The target is elongation factor 1-beta, a protein synthesis factor, from a Candidatus Aenigmatarchaeota archaeon. The site spans several strands, neighbouring loops and the edge of a helix.

Target sequence: MGQATVIVTYKITPEGLEVDIEKLKKALQKFKPQKLEIEPIAFGLNAIKMVKVLPEIEGEADKLAAEIEKLPGVQTVDIIEMTRGL

Starting nanobody: QVQLVESGGGSVQAGGSLRLSCAASGNIENILAIGWFRQAPGKEREGVAALFIRSGSTYYADSVKGRFTVSLDNAKNTVYLQMNSLKPEDTALYYCAAIVRFPGGYYISLGPIIYWGQGTQVTVSA

Co-folded model of the target and the binder:
Amino acid sequence: MGQATVIVTYKITPEGLEVDIEKLKKALQKFKPQKLEIEPIAFGLNAIKMVKVLPEIEGEADKLAAEIEKLPGVQTVDIIEMTRGL
Amino acid sequence: QVQLVESGGGSVQAGGSLRLSCAASGNIENILAIGWFRQAPGKEREGVAALFIRSGSTYYADSVKGRFTVSLDNAKNTVYLQMNSLKPEDTALYYCAAIVRFPGGYYISLGPIIYWGQGTQVTVSA
């Protein structure tokens, strides 16, 4: 039996309109996500929806959220969905 | 949870000025951006102006740039929209709106959502 996994969806909100959303999206590639999608919020602000498969280990999803928060221009990182992987 | 209360709407002749206020209360520490939308009859709701709290940057729709100014009074937790050089096409129901972050980290959230005020009417006559 392989390692149990979870599929985690993050919503990454930039600090404001001055943040280059395409540059932030490119920076997120270092985490090797399964999907990155730009999603409008309001007032011209866009968030990035990031899907990442992680080991089903306590704290792993929160550790990645903390690493994403360290990226320049990130205001918040929210876990909006978590489902067990196959 | 955030509550938004607008005031300051009214009627004015073209070229006049109005100042809208939006008092925020509740879990205001979770507000990422606060500002104004408007909706004229038969039209879609549009973003007008906003302030992004952490960065201090501002958004203005092209149709209001140079005429409208958004500002914040932190002591009163109140955002203002100063509307100058008003035109009949500025006639609309104006809504205060806030982008509010759900608490994250340890549990599933919906991510940032928009809370809305009740709206205040601005009418600009020719």

All structures and binding effects here are computed estimates, not measurements. Numbering is sequential along each chain, and residues belong to the binder unless marked as the target's. Each step modifies the reference, the best design so far.

Problem 1. CDR3 residues Gly104 and Gly111 graze target Asp78, and Gly111 also target Ile80. What is the expected effect of G104R and G111A?

Solution. They are expected to diminish binding, so the reference stays. No reliable pose emerges; either glycine may supply needed room or flexibility.

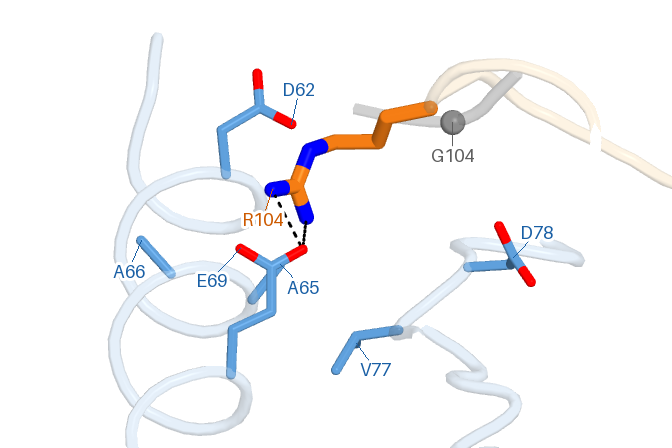
G104R near target Asp62, Glu69 and Asp78, with the old side chain gray, the new orange and target residues blue. The close-ups each come from a single predicted structure, whose polar contacts are dashed; the text counts only contacts that most of the models share.

Problem 2. In CDR2, Ala50 contacts target Phe43 and Ser57 hydrogen-bonds to target Glu18. In CDR3, Arg101 touches target Thr76 and salt-bridges target Asp78, while Ile114 meets target Ala42. Are A50I, S57H, R101Q and I114M a good idea?

Solution. No, predicted binding drops sharply, and the pose is uncertain. Crowding at position 50 or losing arginine's charge could contribute.

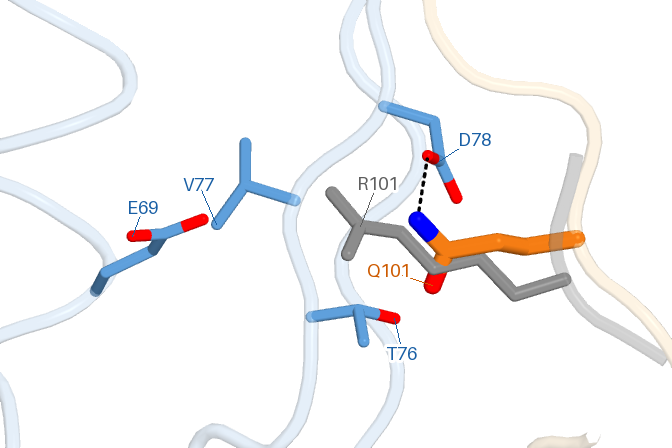
R101Q near target Thr76 and Asp78.

Problem 3. Gly35 (CDR1) grazes target Phe43, and Phe52 (CDR2) rests on target Gly16, Leu17 and Leu45. In CDR3, Tyr106 lacks steady contact and Gly111 skims target Asp78 and Ile80. What happens with G35V, F52P, Y106F and G111H?

Solution. Predicted binding gets much weaker, with no dependable pose. Losing the Phe52 ring from a hydrophobic patch is one plausible cause.

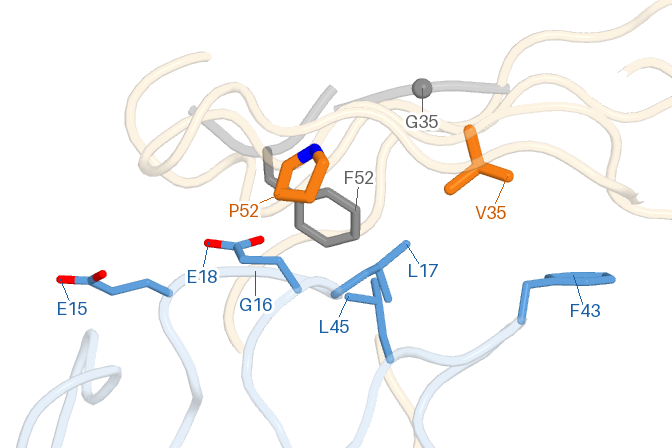
F52P and G35V near target Leu17, Phe43 and Leu45.

Problem 4. Phe102 in CDR3 only brushes target Asp78. Does F102P improve on the reference?

Solution. Yes, predicted binding improves, and this becomes the reference. Pro102 makes no lasting contact, but Tyr59 reaches target Gly44 and Arg101 hydrogen-bonds to the backbone of target Val77. Proline may stiffen the loop in a useful shape.

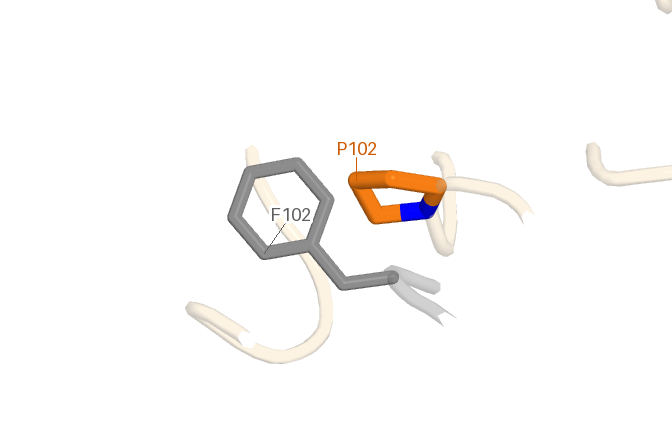
F102P, with no target residue close enough to draw.

Problem 5. Leu32 (CDR1) contacts target Gln75, and Phe52 covers target Gly16, Leu17, Phe43 and Leu45. Are L32I and F52S expected to enhance or reduce affinity?

Solution. They are expected to reduce it greatly. The pose is unresolved, but small, polar serine probably cannot replace the ring's hydrophobic packing.

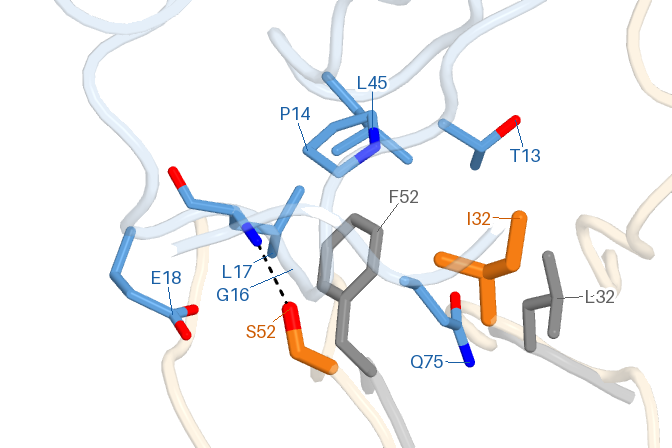
F52S and L32I near target Leu17, Leu45 and Gln75.

Problem 6. In CDR3, Tyr107 has no steady partner and Leu110 skims target Lys11 and Ile80. What effect should Y107R and L110P have?

Solution. They are expected to enhance binding, and both join the reference. Arg107 salt-bridges target Asp62 on the helix, while Pro110 keeps leucine's light contacts. Charge pairing or loop stiffening may outweigh losses elsewhere, including Ile108 against target Met82.

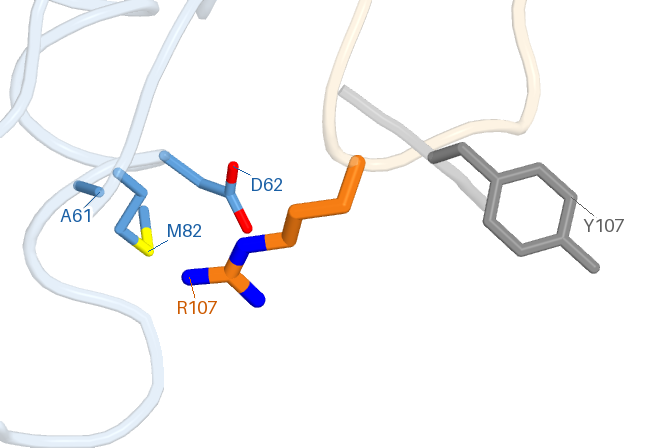
Y107R near target Asp62 and Met82.

Problem 7. In CDR2, Ser55 touches target Glu15 and hydrogen-bonds to target Glu18, Thr58 grazes target Leu17, and Tyr59 lies against target Leu17 and Phe43. Gly111 skims target Asp78 and Ile80. S55E, T58I, Y59D and G111S: good idea or bad?

Solution. Bad; predicted binding falls steeply, leaving no credible pose. Glu55 may repel the target's glutamates, and Asp59 is a poor match for hydrophobic neighbours.

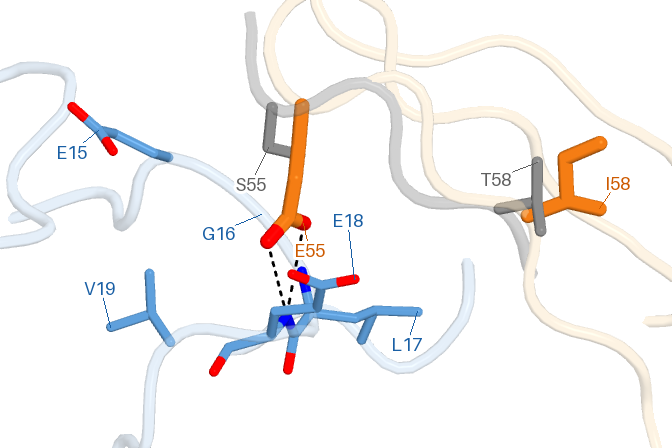
S55E and T58I near target Glu15, Leu17 and Glu18.

Problem 8. Ala50, Thr58 and Tyr59 face the target's Leu17 and Phe43 patch, and Ile108 (CDR3) contacts target Ile80. What follows from A50R, T58D, Y59V and I108A?

Solution. Modelled binding becomes far weaker, and no pose is trustworthy. Placing charges beside a hydrophobic patch while shrinking packing side chains is probably costly.

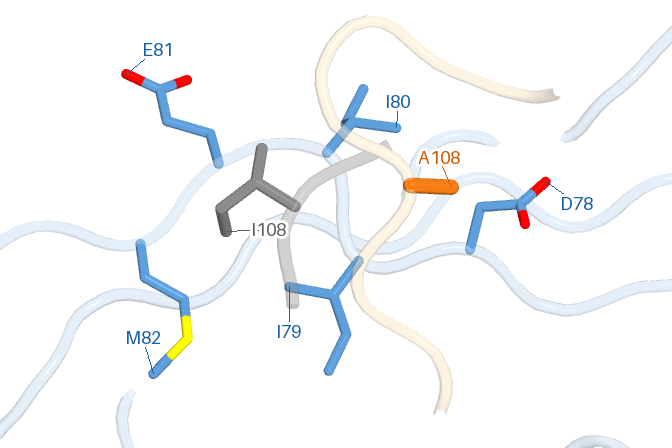
I108A near target Ile79, Ile80 and Met82.

Problem 9. Ala50 touches target Phe43, and Pro112 (CDR3) sits against target Lys11 and Thr13. Do A50V and P112S beat the reference?

Solution. No, predicted binding declines greatly. Val50 still meets target Phe43, and Ser112 hydrogen-bonds to both of proline's partners. However, Tyr59 loses target Phe43, suggesting that valine disturbs this patch; losing proline's rigidity could also matter.

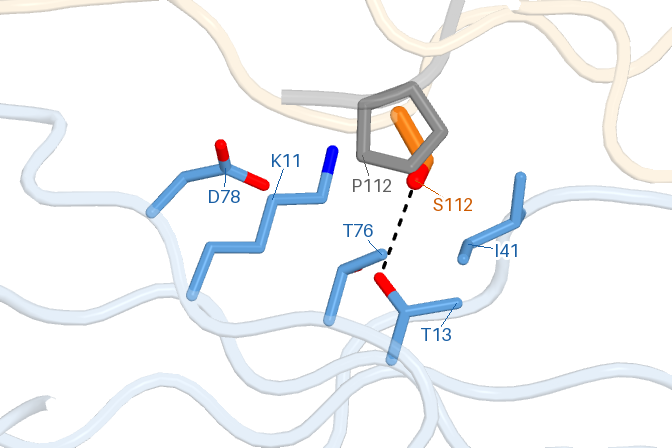
P112S near target Lys11 and Thr13.

Problem 10. Tyr59 contacts target Leu17 and Phe43, and Pro112 target Lys11 and Thr13. Should Y59S and P112K raise or lower affinity?

Solution. They are expected to lower it severely, with no settled pose. Serine gives up aromatic packing, and Lys112 may repel target Lys11.

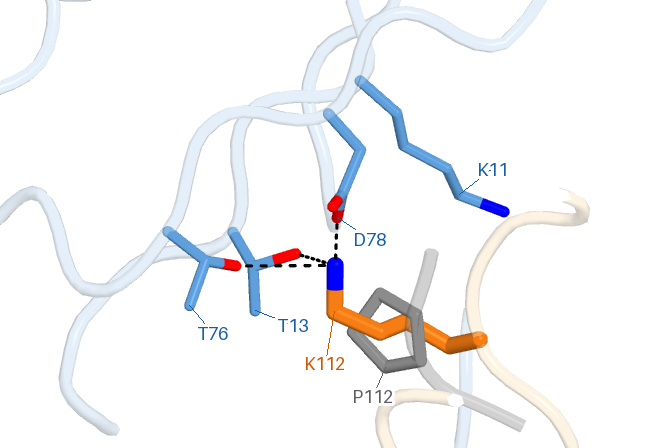
P112K near target Lys11 and Thr13.

Problem 11. Leu32 meets target Gln75, and Ser55 engages target Glu15 and Glu18. What is expected of L32I and S55T?

Solution. Binding is predicted to strengthen, and both enter the reference. Ile32 retains target Gln75. Thr55 keeps the hydrogen bond to target Glu18 and adds packing there, perhaps through its methyl group, although the Arg107 salt bridge lapses. This points to F52S as the likely liability in step 5.

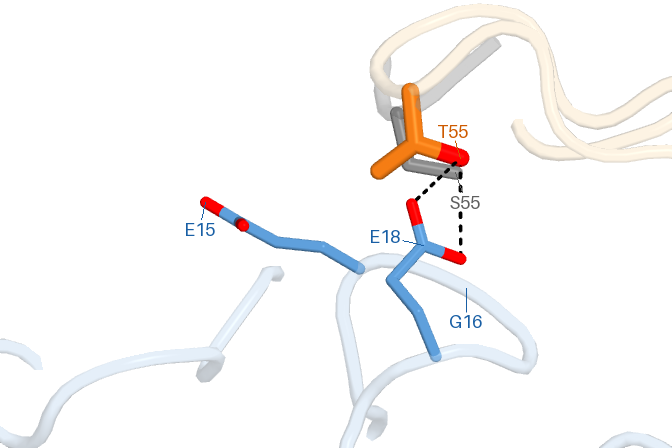
S55T near target Glu15 and Glu18.

Problem 12. Ile32 contacts target Gln75, and Tyr59 target Leu17, Phe43 and Gly44. Are I32V and Y59R a good move?

Solution. No, computed affinity drops sharply. Val32 only grazes target Gln75, and Arg59 keeps target Leu17 and Phe43 but loses Gly44. Valine may be too short, and arginine a poor substitute for a ring.

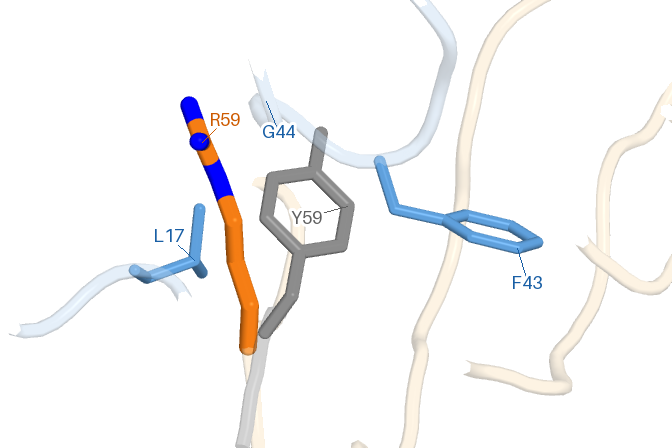
Y59R near target Leu17, Phe43 and Gly44.

Problem 13. Tyr59 spans target Leu17, Phe43 and Gly44. What happens with Y59T alone?

Solution. Predicted binding gets weaker. Thr59 reaches only target Leu17, so this isolated substitution suggests that tyrosine's large ring helps by bridging two target loops.

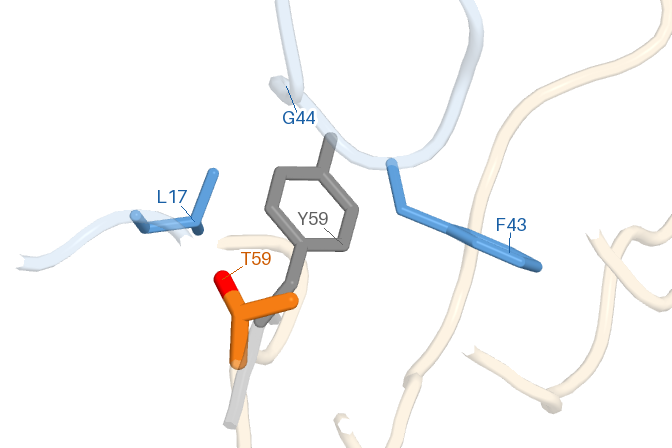
Y59T near target Leu17, Phe43 and Gly44.

Problem 14. Tyr59 spans the same loops. In CDR3, Ile99 lies on target Ile41, Ala42 and Phe43, Ile114 brushes target Ile41 and Ala42, and Pro110 grazes target Lys11 and Ile80. Do Y59N, I99T, P110D and I114L improve binding?

Solution. No, predicted binding declines steeply. Asn59 keeps only target Leu17, and Thr99 scarcely reaches its partners. Leu114 meets target Ala42 and the Asp110 backbone hydrogen-bonds to target Lys11, apparently too little to offset the lost hydrophobic packing.

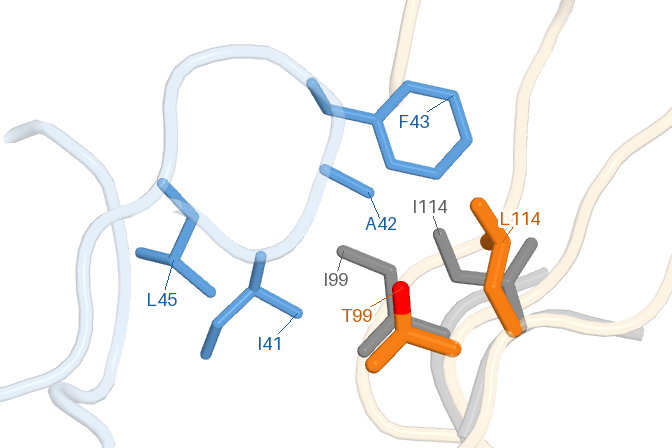
I99T and I114L near target Ile41, Ala42 and Phe43.

Problem 15. Ile108 contacts target Ile80, and Pro112 target Thr13. Are I108V and P112L affinity-enhancing or affinity-reducing?

Solution. They are expected to be strongly reducing. Val108 adds target Ile79 and Leu112 adds target Ile41, so local contacts do not explain the result. A shifted fit might: Phe52 loses target Gly16, and Thr55 its hydrogen bond to target Glu18.

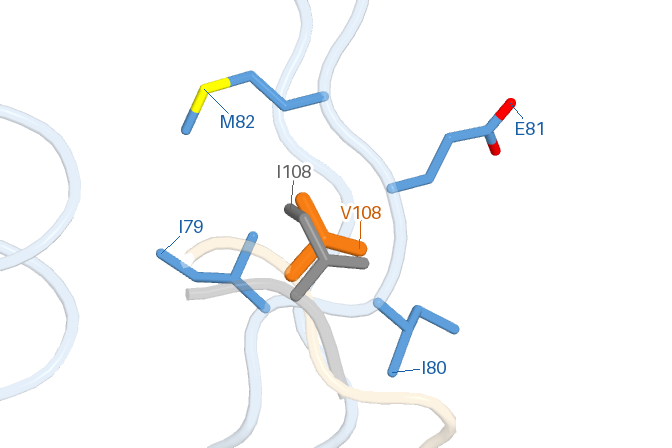
I108V near target Ile79 and Ile80.

Problem 16. Pro110 and Gly111 skim target Lys11 and Ile80, and Gly111 also target Asp78. What effect is expected from P110G and G111D?

Solution. They are expected to diminish binding greatly. Gly110 merely brushes target Ile80, Asp111 has no stable partner, and Ser109 loses its backbone hydrogen bond with target Ile79. Added flexibility or repulsion from target Asp78 may dislodge the loop.

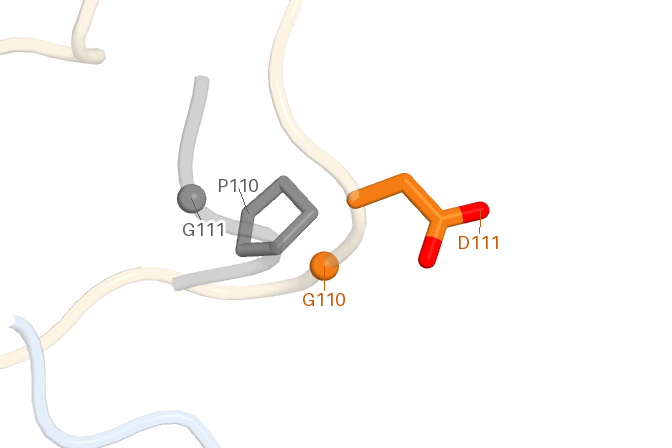
G111D and P110G, with the old binder laid onto the new pose and no target residue close enough to draw.

Problem 17. Arg54 (CDR2) salt-bridges target Glu15 and touches target Gln75, and Ser57 hydrogen-bonds to target Glu18. In CDR3, Ser109 pairs backbones with target Ile79, while Ile113 lacks steady contact. R54K, S57G, S109T and I113Q: good idea or bad?

Solution. Good; predicted affinity rises, and this becomes the reference. Lys54 keeps the salt bridge, Gly57 only grazes target Glu18, and Gln113 has no steady partner. Thr109 preserves the backbone pairing and hydrogen-bonds to target Asp78, possibly securing the loop, though no substitution can be credited alone.

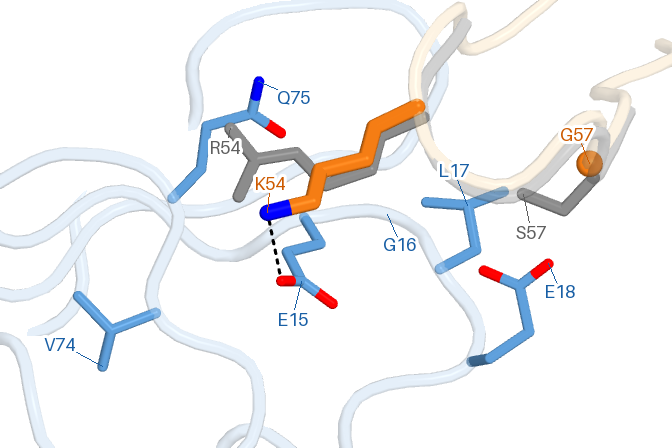
R54K and S57G near target Glu15, Glu18 and Gln75.

This design is the best overall and is predicted to bind far better than the start. It carries L32I, R54K, S55T, S57G, F102P, Y107R, S109T, L110P and I113Q.

Final sequence: QVQLVESGGGSVQAGGSLRLSCAASGNIENIIAIGWFRQAPGKEREGVAALFIKTGGTYYADSVKGRFTVSLDNAKNTVYLQMNSLKPEDTALYYCAAIVRPPGGYRITPGPQIYWGQGTQVTVSA

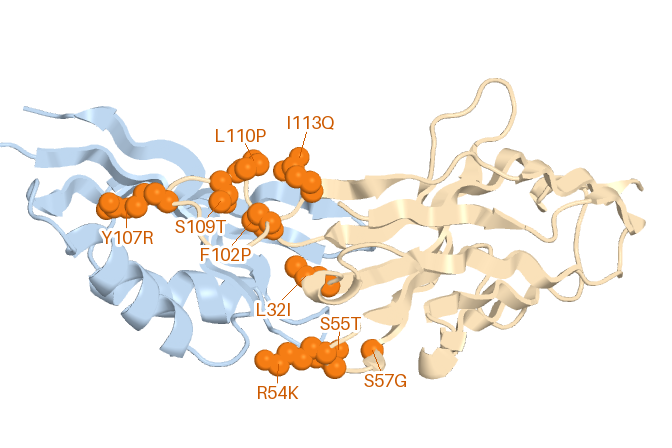
The final complex, with the target pale blue, the binder pale orange and changed side chains as orange spheres.

The predictions favor hydrophobic cover around target Leu17, Ala42 and Phe43: aromatic Phe37, Phe52 and Tyr59, aliphatic Ile99 and small Ala50. Along the strands, they favor Ile32 against target Gln75, Ile108 against target Ile79 and Ile80, and Thr109 hydrogen-bonding to target Asp78 and Ile79. Prolines at 102, 110 and 112 and glycine at 111 probably shape CDR3. Positive Lys54 and Arg107 complement target Glu15 and Asp62, and neutral, polar Thr55 suits the acidic loop. The predictions argue against removing the rings at 52 and 59 and, less directly, against enlarging 50 or 111, replacing Pro112, or putting acidic side chains beside the target's own.